# Tuning an antibody Fv against a Bacteriovoracales HPt domain-containing protein

A lysine set among aspartates and a glutamate marks the site on this HPt domain-containing protein from Bacteriovoracales. Our binder, an antibody Fv, meets these mixed charges on a mostly helical surface.

Target sequence: MESFTVEIDIDLEDIVPGFLENRRNDIVDLESFYEKREYLELERIGHKVSGSSGGYGFHQLGKIAKAIELVAQEKKDDELSKLIDDFKSYVENVQVSFVKVG

Starting design: VH: EVQLVQSGAEVKKPGSSVKVSCKASGYTFRSYRISWVRQAPGQGLEWMGEILPLVGYTYYAQKFQGRVTITADESTSTAYMELSSLRSEDTAVYYCARSNLSDGYALAYWGQGTLVTVSS VL: NFMLTQPHSVSESPGKTVTISCTRSSGSYSSNKFQWYQQRPGSAPTTVIYRNDKRPSGVPDRFSGSIDSSSNSASLTISGLKTEDEADYYCQSYDSGFSPLVFGGGTKLTVL

Predicted structure:
Amino acid sequence: MESFTVEIDIDLEDIVPGFLENRRNDIVDLESFYEKREYLELERIGHKVSGSSGGYGFHQLGKIAKAIELVAQEKKDDELSKLIDDFKSYVENVQVSFVKVG
Amino acid sequence: EVQLVQSGAEVKKPGSSVKVSCKASGYTFRSYRISWVRQAPGQGLEWMGEILPLVGYTYYAQKFQGRVTITADESTSTAYMELSSLRSEDTAVYYCARSNLSDGYALAYWGQGTLVTVSS
Amino acid sequence: NFMLTQPHSVSESPGKTVTISCTRSSGSYSSNKFQWYQQRPGSAPTTVIYRNDKRPSGVPDRFSGSIDSSSNSASLTISGLKTEDEADYYCQSYDSGFSPLVFGGGTKLTVL
Repeated sequence: MESFTVEIDIDLEDIVPGFLENRRNDIVDLESFYEKREYLELERIGHKVSGSSGGYGFHQLGKIAKAIELVAQEKKDDELSKLIDDFKSYVENVQVSFVKVG
Repeated sequence: EVQLVQSGAEVKKPGSSVKVSCKASGYTFRSYRISWVRQAPGQGLEWMGEILPLVGYTYYAQKFQGRVTITADESTSTAYMELSSLRSEDTAVYYCARSNLSDGYALAYWGQGTLVTVSS
Repeated sequence: NFMLTQPHSVSESPGKTVTISCTRSSGSYSSNKFQWYQQRPGSAPTTVIYRNDKRPSGVPDRFSGSIDSSSNSASLTISGLKTEDEADYYCQSYDSGFSPLVFGGGTKLTVL
């Protein structure tokens, strides 16, 4: 898997590492809840991450998370599995470049 | 019946852009990924990228990153692929195809293809 | 990322059996599935095998797919060859996560 770079407002420099560490913990939970078919918990994580990612500048992660939320409501296992893998891949491979906005 | 119907052939000059449409019918458009695959004359199939229309989630092959934009319009059940900064080596037939994850990510339904010719 | 390697061409006589190989450069075939597409000249590809060994409705049972975990490969076998089987054949797979769909280079089947 190849790394990629996201440009994020330098004003967020102090809080982005904690945000990403929480997403690494979410990977563990997503994989566990998927194995157990805990759809409401998958939906909850999807909702939480989709609601927060945009504010940090992780717009693509927010889309993945929103898809997890909606697909969990429909209990589409194959789609969920792929989206969880995408979530994991994004979080494991994202590199952040802090830039001054304005 | 699932159908993917693409826009007609195009002739383009180098440096310009092309936007190919793919109108889907016979299924819940937002719920399935649409891939774009091209094939240069006498060559193999080349995956360009995909979109999940549900949330507008896109992923592009590295070769096309920065030149390709894939979009979807749910109100018309239509996906679009736009390729910019065209070169002669972009001459190809461009296909849209719907993926089906329950079938191992098979591209089970294909559009008829759109020939894009890039010449001076 | 990974590559899928196919022979460039194969040929065989009507009524005989041909096998087309598809070897994956890295990763495990057991975590991903192989698909096979047939493409006749001037036409879009069509699926002849999905999920390693499944046939879509309408595909003759003389088309079969298999995998070999020890060589990280998939095979398409066409028995009772007919002249209408003359086409290009592509294998396809994917990796987990943020990865492209990967096609093999294609195999031209000639029925002589």

All structures and outcomes here are computed predictions that no experiment has checked. Binder residues are labelled heavy or light and numbered sequentially along each chain; unlabelled residues belong to the target.

That lysine is K82, and its acidic neighbours are D78, E79, D85 and D86. At the start, heavy R33 and both CDR3 loops face this patch, while CDR-H2 lies along the stretch from Q60 to L70. Each round mutates the working design, meaning the best so far, and is compared with it.

## Round 1: heavy L101->G

After heavy L101->G, the predicted affinity is far lower. The CDR-H3 leucine rests against D78, E79 and K82, and without it the binder cannot be placed reliably. Glycine has no side chain, so it probably leaves this patch uncovered. We keep the starting design.

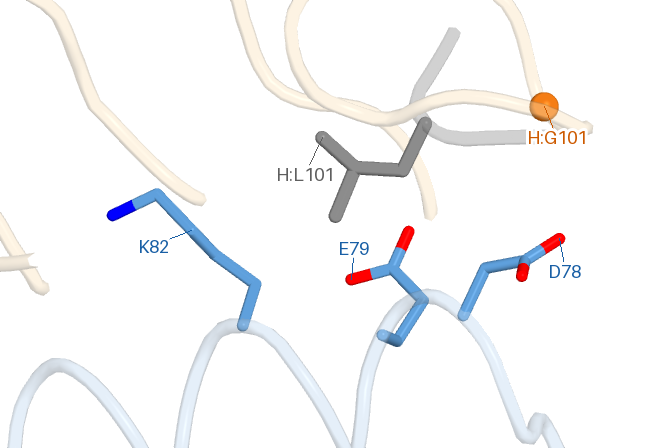
Heavy L101->G is overlaid on the earlier pose, with the old side chain gray, the new residue orange, and target D78, E79 and K82 blue. These views use one predicted model apiece and draw its polar contacts as dashes; the description keeps to bonds found in a majority of the models.

## Round 2: heavy V55->L

Heavy V55->L weakens predicted binding. The CDR-H2 valine nestles against K63, K66 and A67, whereas the leucine meets M1 and Y90 in a different pose. The longer side chain may not fit the original spot, and valine stays.

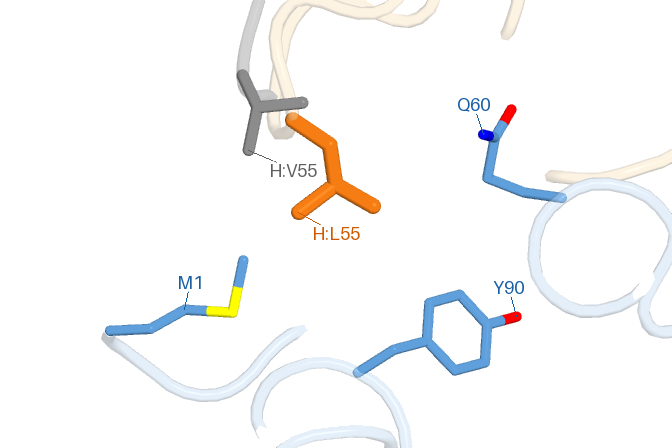
Heavy V55->L appears with target M1, Q60 and Y90, the old binder overlaid on the new pose.

## Round 3: heavy G104->P / light S96->R

Variant heavy G104->P / light S96->R is predicted to be affinity-enhancing and becomes the working design. Where glycine had no steady contact, proline covers D78, E79 and K82, taking over from heavy L101. The arginine keeps serine's packing against D85 and adds a salt bridge to it, plus a hydrogen bond to S81.

Nearby, heavy S31 gains a hydrogen bond to K76, and heavy R33 settles against K82. A stiffer loop and a matched charge could both help, but we cannot separate their effects.

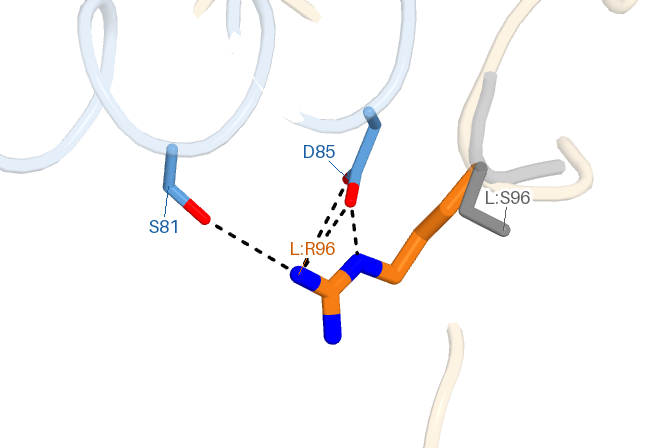
Light S96->R is shown with target S81 and D85.

## Round 4: heavy Y105->K

After heavy Y105->K, the computed affinity is lower, so tyrosine stays. Both side chains lie against K82, but packing is lost between heavy R33 and K82, light R96 and D85, and light F98 and S89. Lysine may unsettle its neighbours here.

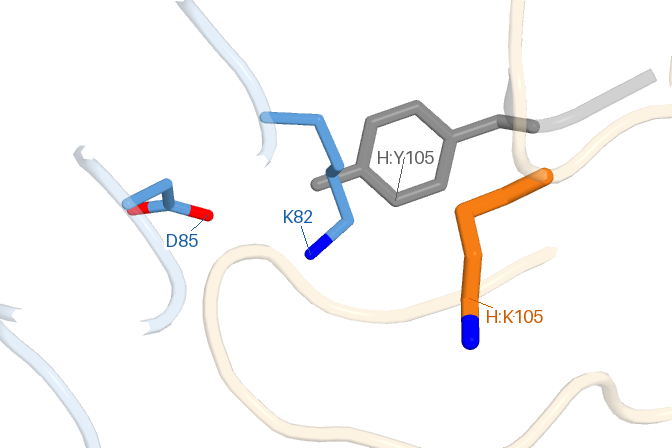
Heavy Y105->K is shown with target K82 and D85.

## Round 5: light R96->H / light F98->Y

Light R96->H / light F98->Y weakens modelled binding and is dropped. Histidine, usually uncharged, offers D85 a hydrogen bond in place of the salt bridge. Tyrosine still touches M1 and F4 and hydrogen-bonds to Q60, with a backbone bond to S89, but loses phenylalanine's packing against I64, D86, S89 and Y90. Either exchange could be responsible.

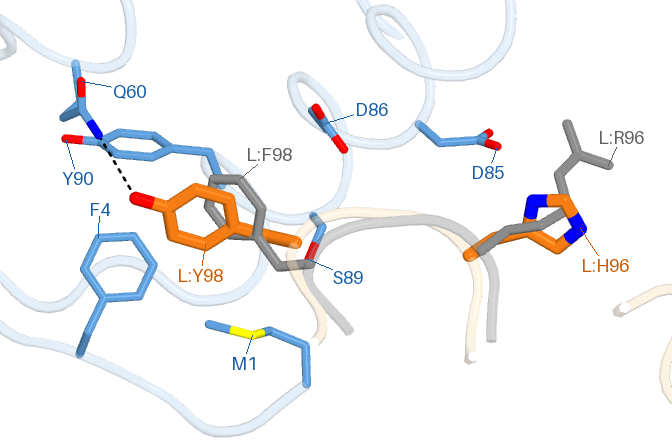
Light R96->H / light F98->Y appears with target M1, F4, Q60, D85, D86, S89 and Y90.

## Round 6: light G97->R

Variant light G97->R is predicted to be affinity-lowering. Glycine skims K82, D85, D86 and S89, while arginine only grazes S89. Light S99 gains a hydrogen bond to D86, but heavy E50 comes close to that like charge. Heavy G56 loses its backbone bond to K63, and heavy Y57 loses its L83 packing and D86 hydrogen bond. The bulk seems to shift the wider interface, and glycine stays.

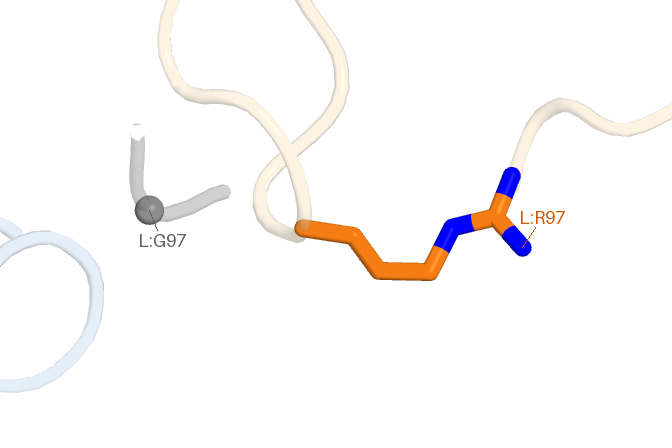
Light G97->R is shown with the old binder overlaid on the new pose and no target residue near enough to draw.

## Round 7: heavy G56->D / heavy L101->G

After heavy G56->D / heavy L101->G, the predicted affinity is higher, and both mutations carry forward. The aspartate keeps the backbone hydrogen bond to K63, and heavy position 101 has no steady contact before or after. The contacts do not explain the gain, though a negative charge near K63 may help.

Compare round 1: the same leucine is now dispensable, probably because heavy P104 covers its former patch.

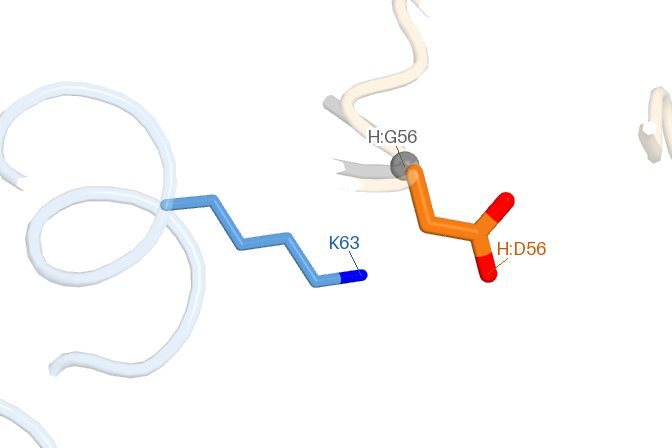
Heavy G56->D is shown with target K63.

## Round 8: heavy D56->Y / light R96->Y

Heavy D56->Y / light R96->Y greatly weakens predicted binding and is set aside. Heavy Y56 only brushes K63, without the backbone bond. Light Y96 leans on D85 but loses the salt bridge and the S81 hydrogen bond. Each mutation removes a charge that complements the target, so both may contribute.

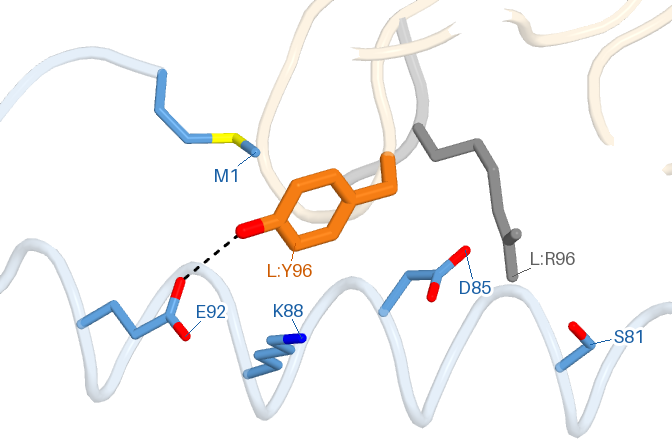
Light R96->Y appears with target M1, S81, D85, K88 and E92.

## Round 9: heavy R33->Q / light S99->I

Variant heavy R33->Q / light S99->I is modelled as strongly affinity-lowering and is dropped. The CDR-H1 arginine forms salt bridges with E79 and D86 while lying against K82, despite their shared charge. Neutral glutamine cannot form these bridges, and no reliable pose emerges. Light S99 has no steady contact, which makes the arginine's loss the likelier cause, though this pair cannot prove it.

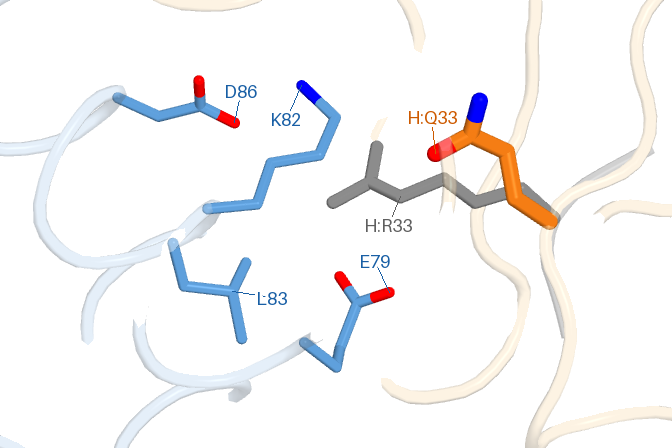
Heavy R33->Q is overlaid on the earlier pose beside target E79, K82, L83 and D86.

## Round 10: heavy Y105->R

After heavy Y105->R, the expected affinity is about the same, and tyrosine stays. Arginine still lies against K82 and adds a salt bridge to D85. However, it brings positive charge close to K82, and heavy R33 loses its bridge to D86. The gains and losses plausibly cancel.

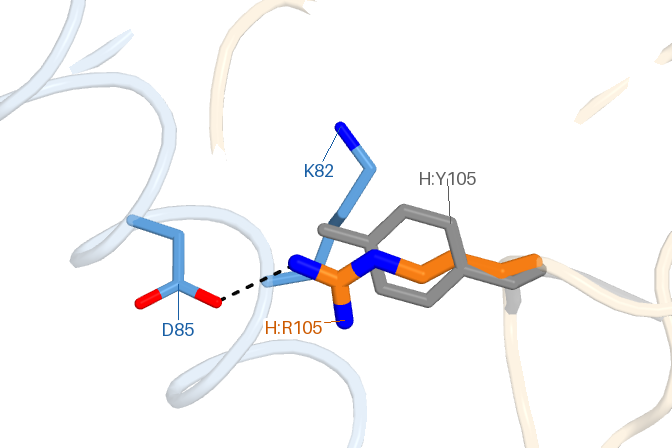
Heavy Y105->R is shown with target K82 and D85.

## Round 11: heavy Y57->L

Heavy Y57->L improves predicted binding and joins the working design. Tyrosine touches Q60, I64, L83 and D86, hydrogen-bonding to the last; leucine touches only I64. Light G97 gains a backbone bond to K82, while light F98 leaves F4. A smaller hydrophobic side chain may suit I64 and let the loops seat better, even though it touches less itself.

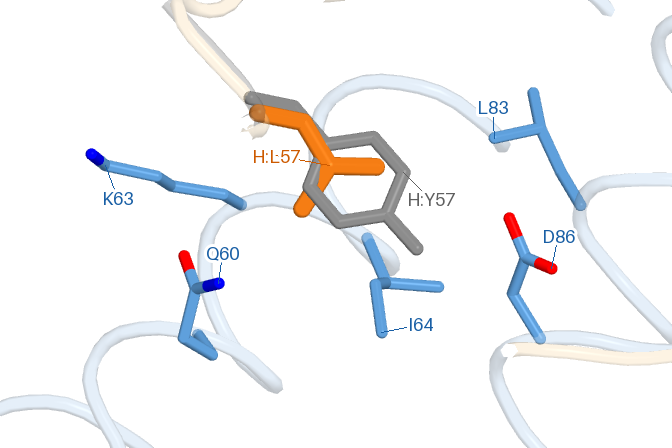
Heavy Y57->L appears with target Q60, K63, I64, L83 and D86.

## Round 12: heavy Y105->N

Variant heavy Y105->N is predicted to be roughly affinity-preserving and is not adopted. Tyrosine by now hydrogen-bonds to D85; asparagine bonds to K82 instead and keeps the packing there. Heavy Y59 engages D86 and light N1 bonds to E2, while light F98 loses its backbone bond to S89. An aromatic ring appears optional here.

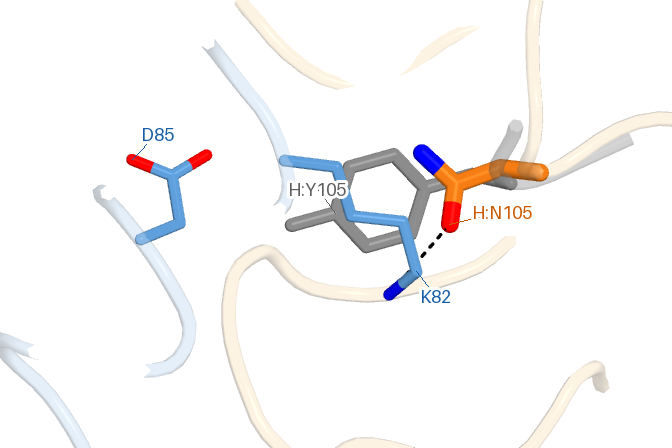
Heavy Y105->N is shown with target K82 and D85.

## Round 13: heavy E50->Y

After heavy E50->Y, the computed affinity is far lower, so glutamate stays. It only grazes K82, and tyrosine only grazes K82 and D86, so direct contacts do not explain the drop. Perhaps the acid balances nearby positive charge, or the ring crowds the loops.

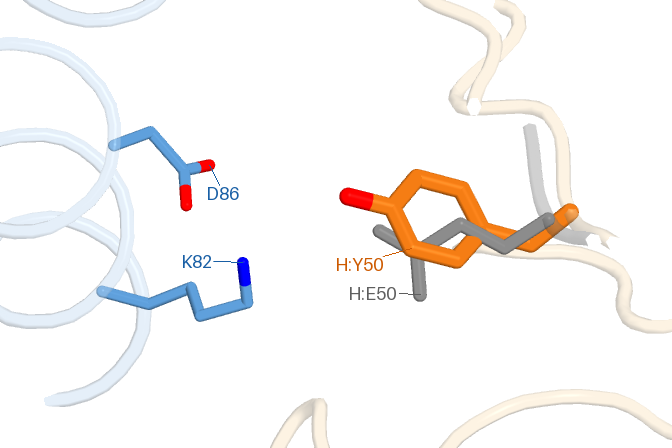
Heavy E50->Y is shown with target K82 and D86.

## Round 14: heavy R33->I

Heavy R33->I sharply weakens predicted binding. Isoleucine cannot replace the salt bridges to E79 and D86, and the binder's placement becomes uncertain. Unlike round 9, this mutation isolates the arginine, which we keep.

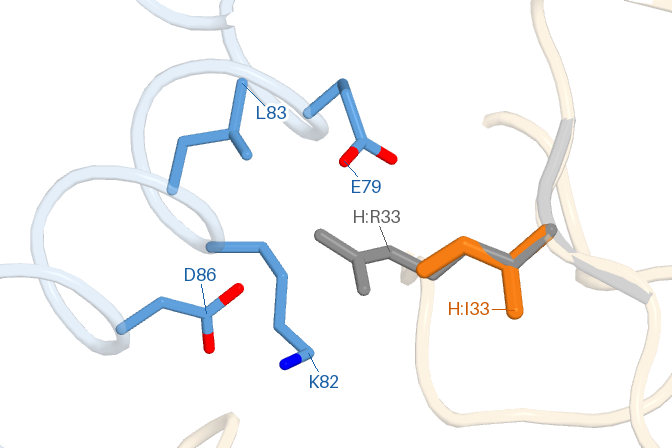
Heavy R33->I is overlaid on the earlier pose beside target E79, K82, L83 and D86.

## Round 15: heavy V55->L / heavy D56->G

Variant heavy V55->L / heavy D56->G is predicted to be strongly affinity-lowering and is dropped. Leucine keeps K66 and A67 but loses K63, and glycine loses the backbone bond to that same lysine. A new salt bridge from heavy E50 to K82 and packing of light F98 against I64 do not compensate. The loosened hold on K63 is a plausible cause.

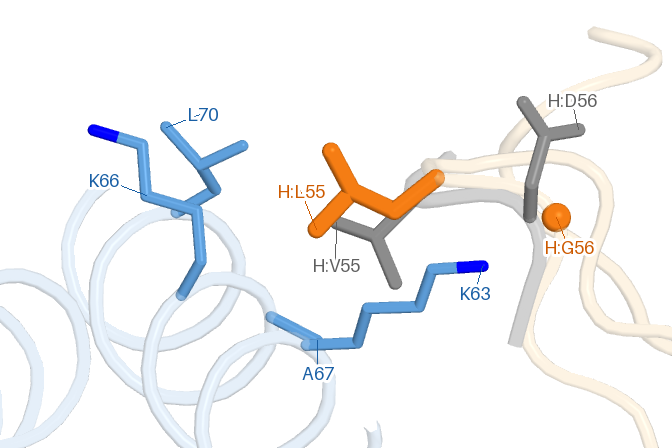
Heavy V55->L / heavy D56->G appears with target K63, K66, A67 and L70.

## Round 16: heavy D56->Y / heavy P104->Y

After heavy D56->Y / heavy P104->Y, the modelled affinity is far lower, and neither is kept. Heavy Y56 retains the K63 backbone bond but lacks the charge. Heavy Y104 reaches only D78, giving up E79 and K82, although heavy Y59 picks up D86. Losing proline's fit, aspartate's charge or both may explain the fall.

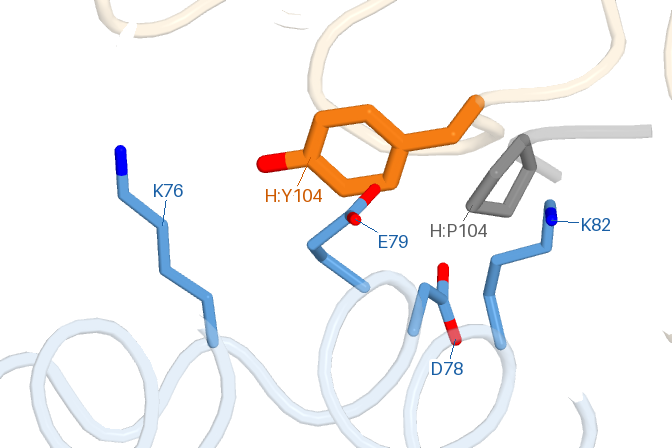
Heavy P104->Y appears with target K76, D78, E79 and K82.

## Round 17: heavy R33->F / light R96->K

Heavy R33->F / light R96->K greatly weakens predicted binding and is set aside. No dependable pose remains. Lysine could in principle still pair with D85, but phenylalanine cannot bridge E79 and D86. Given round 14, the heavy mutation is the stronger suspect.

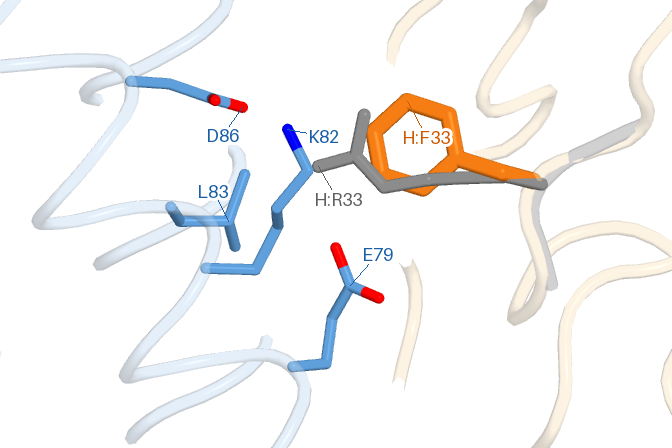
Heavy R33->F is overlaid on the earlier pose beside target E79, K82, L83 and D86.

## The final design

The best design comes from round 11 and is predicted to bind far better than the start, with a confidently modelled interface. It carries heavy G56->D / heavy Y57->L / heavy L101->G / heavy G104->P / light S96->R.

Final design: VH: EVQLVQSGAEVKKPGSSVKVSCKASGYTFRSYRISWVRQAPGQGLEWMGEILPLVDLTYYAQKFQGRVTITADESTSTAYMELSSLRSEDTAVYYCARSNGSDPYALAYWGQGTLVTVSS VL: NFMLTQPHSVSESPGKTVTISCTRSSGSYSSNKFQWYQQRPGSAPTTVIYRNDKRPSGVPDRFSGSIDSSSNSASLTISGLKTEDEADYYCQSYDRGFSPLVFGGGTKLTVL

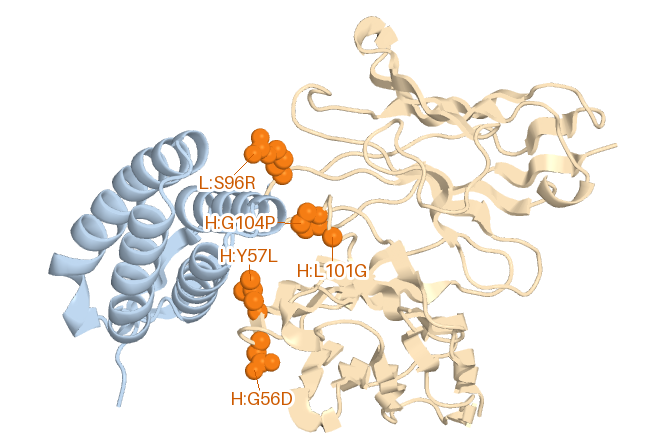
The final complex shows the target in pale blue and the binder in pale orange, with side chains changed from the start as orange spheres.

## What this target wants

The predictions favor arginines facing the acids around K82: heavy R33 for E79 and D86 and, on evidence from paired mutations, light R96 for D85. They also favor covering D78, E79 and K82 from CDR-H3, as heavy P104 does. Heavy position 105 is more tolerant, accepting tyrosine, arginine or asparagine, though lysine fares worse.

Along Q60 to L70, the favored CDR-H2 offers modest hydrophobic side chains: heavy L54 on L70, heavy V55 on K63, K66 and A67, and heavy L57 on I64. Heavy D56 and heavy T58 add backbone bonds to K63 and Q60. In CDR-L3, light G97 does likewise with K82, and light F98 with D86 and S89.

The predictions argue against neutral replacements for heavy R33, and against extra bulk at heavy E50, heavy V55 or light G97. They support removing heavy L101 only in a design where another residue covers its patch.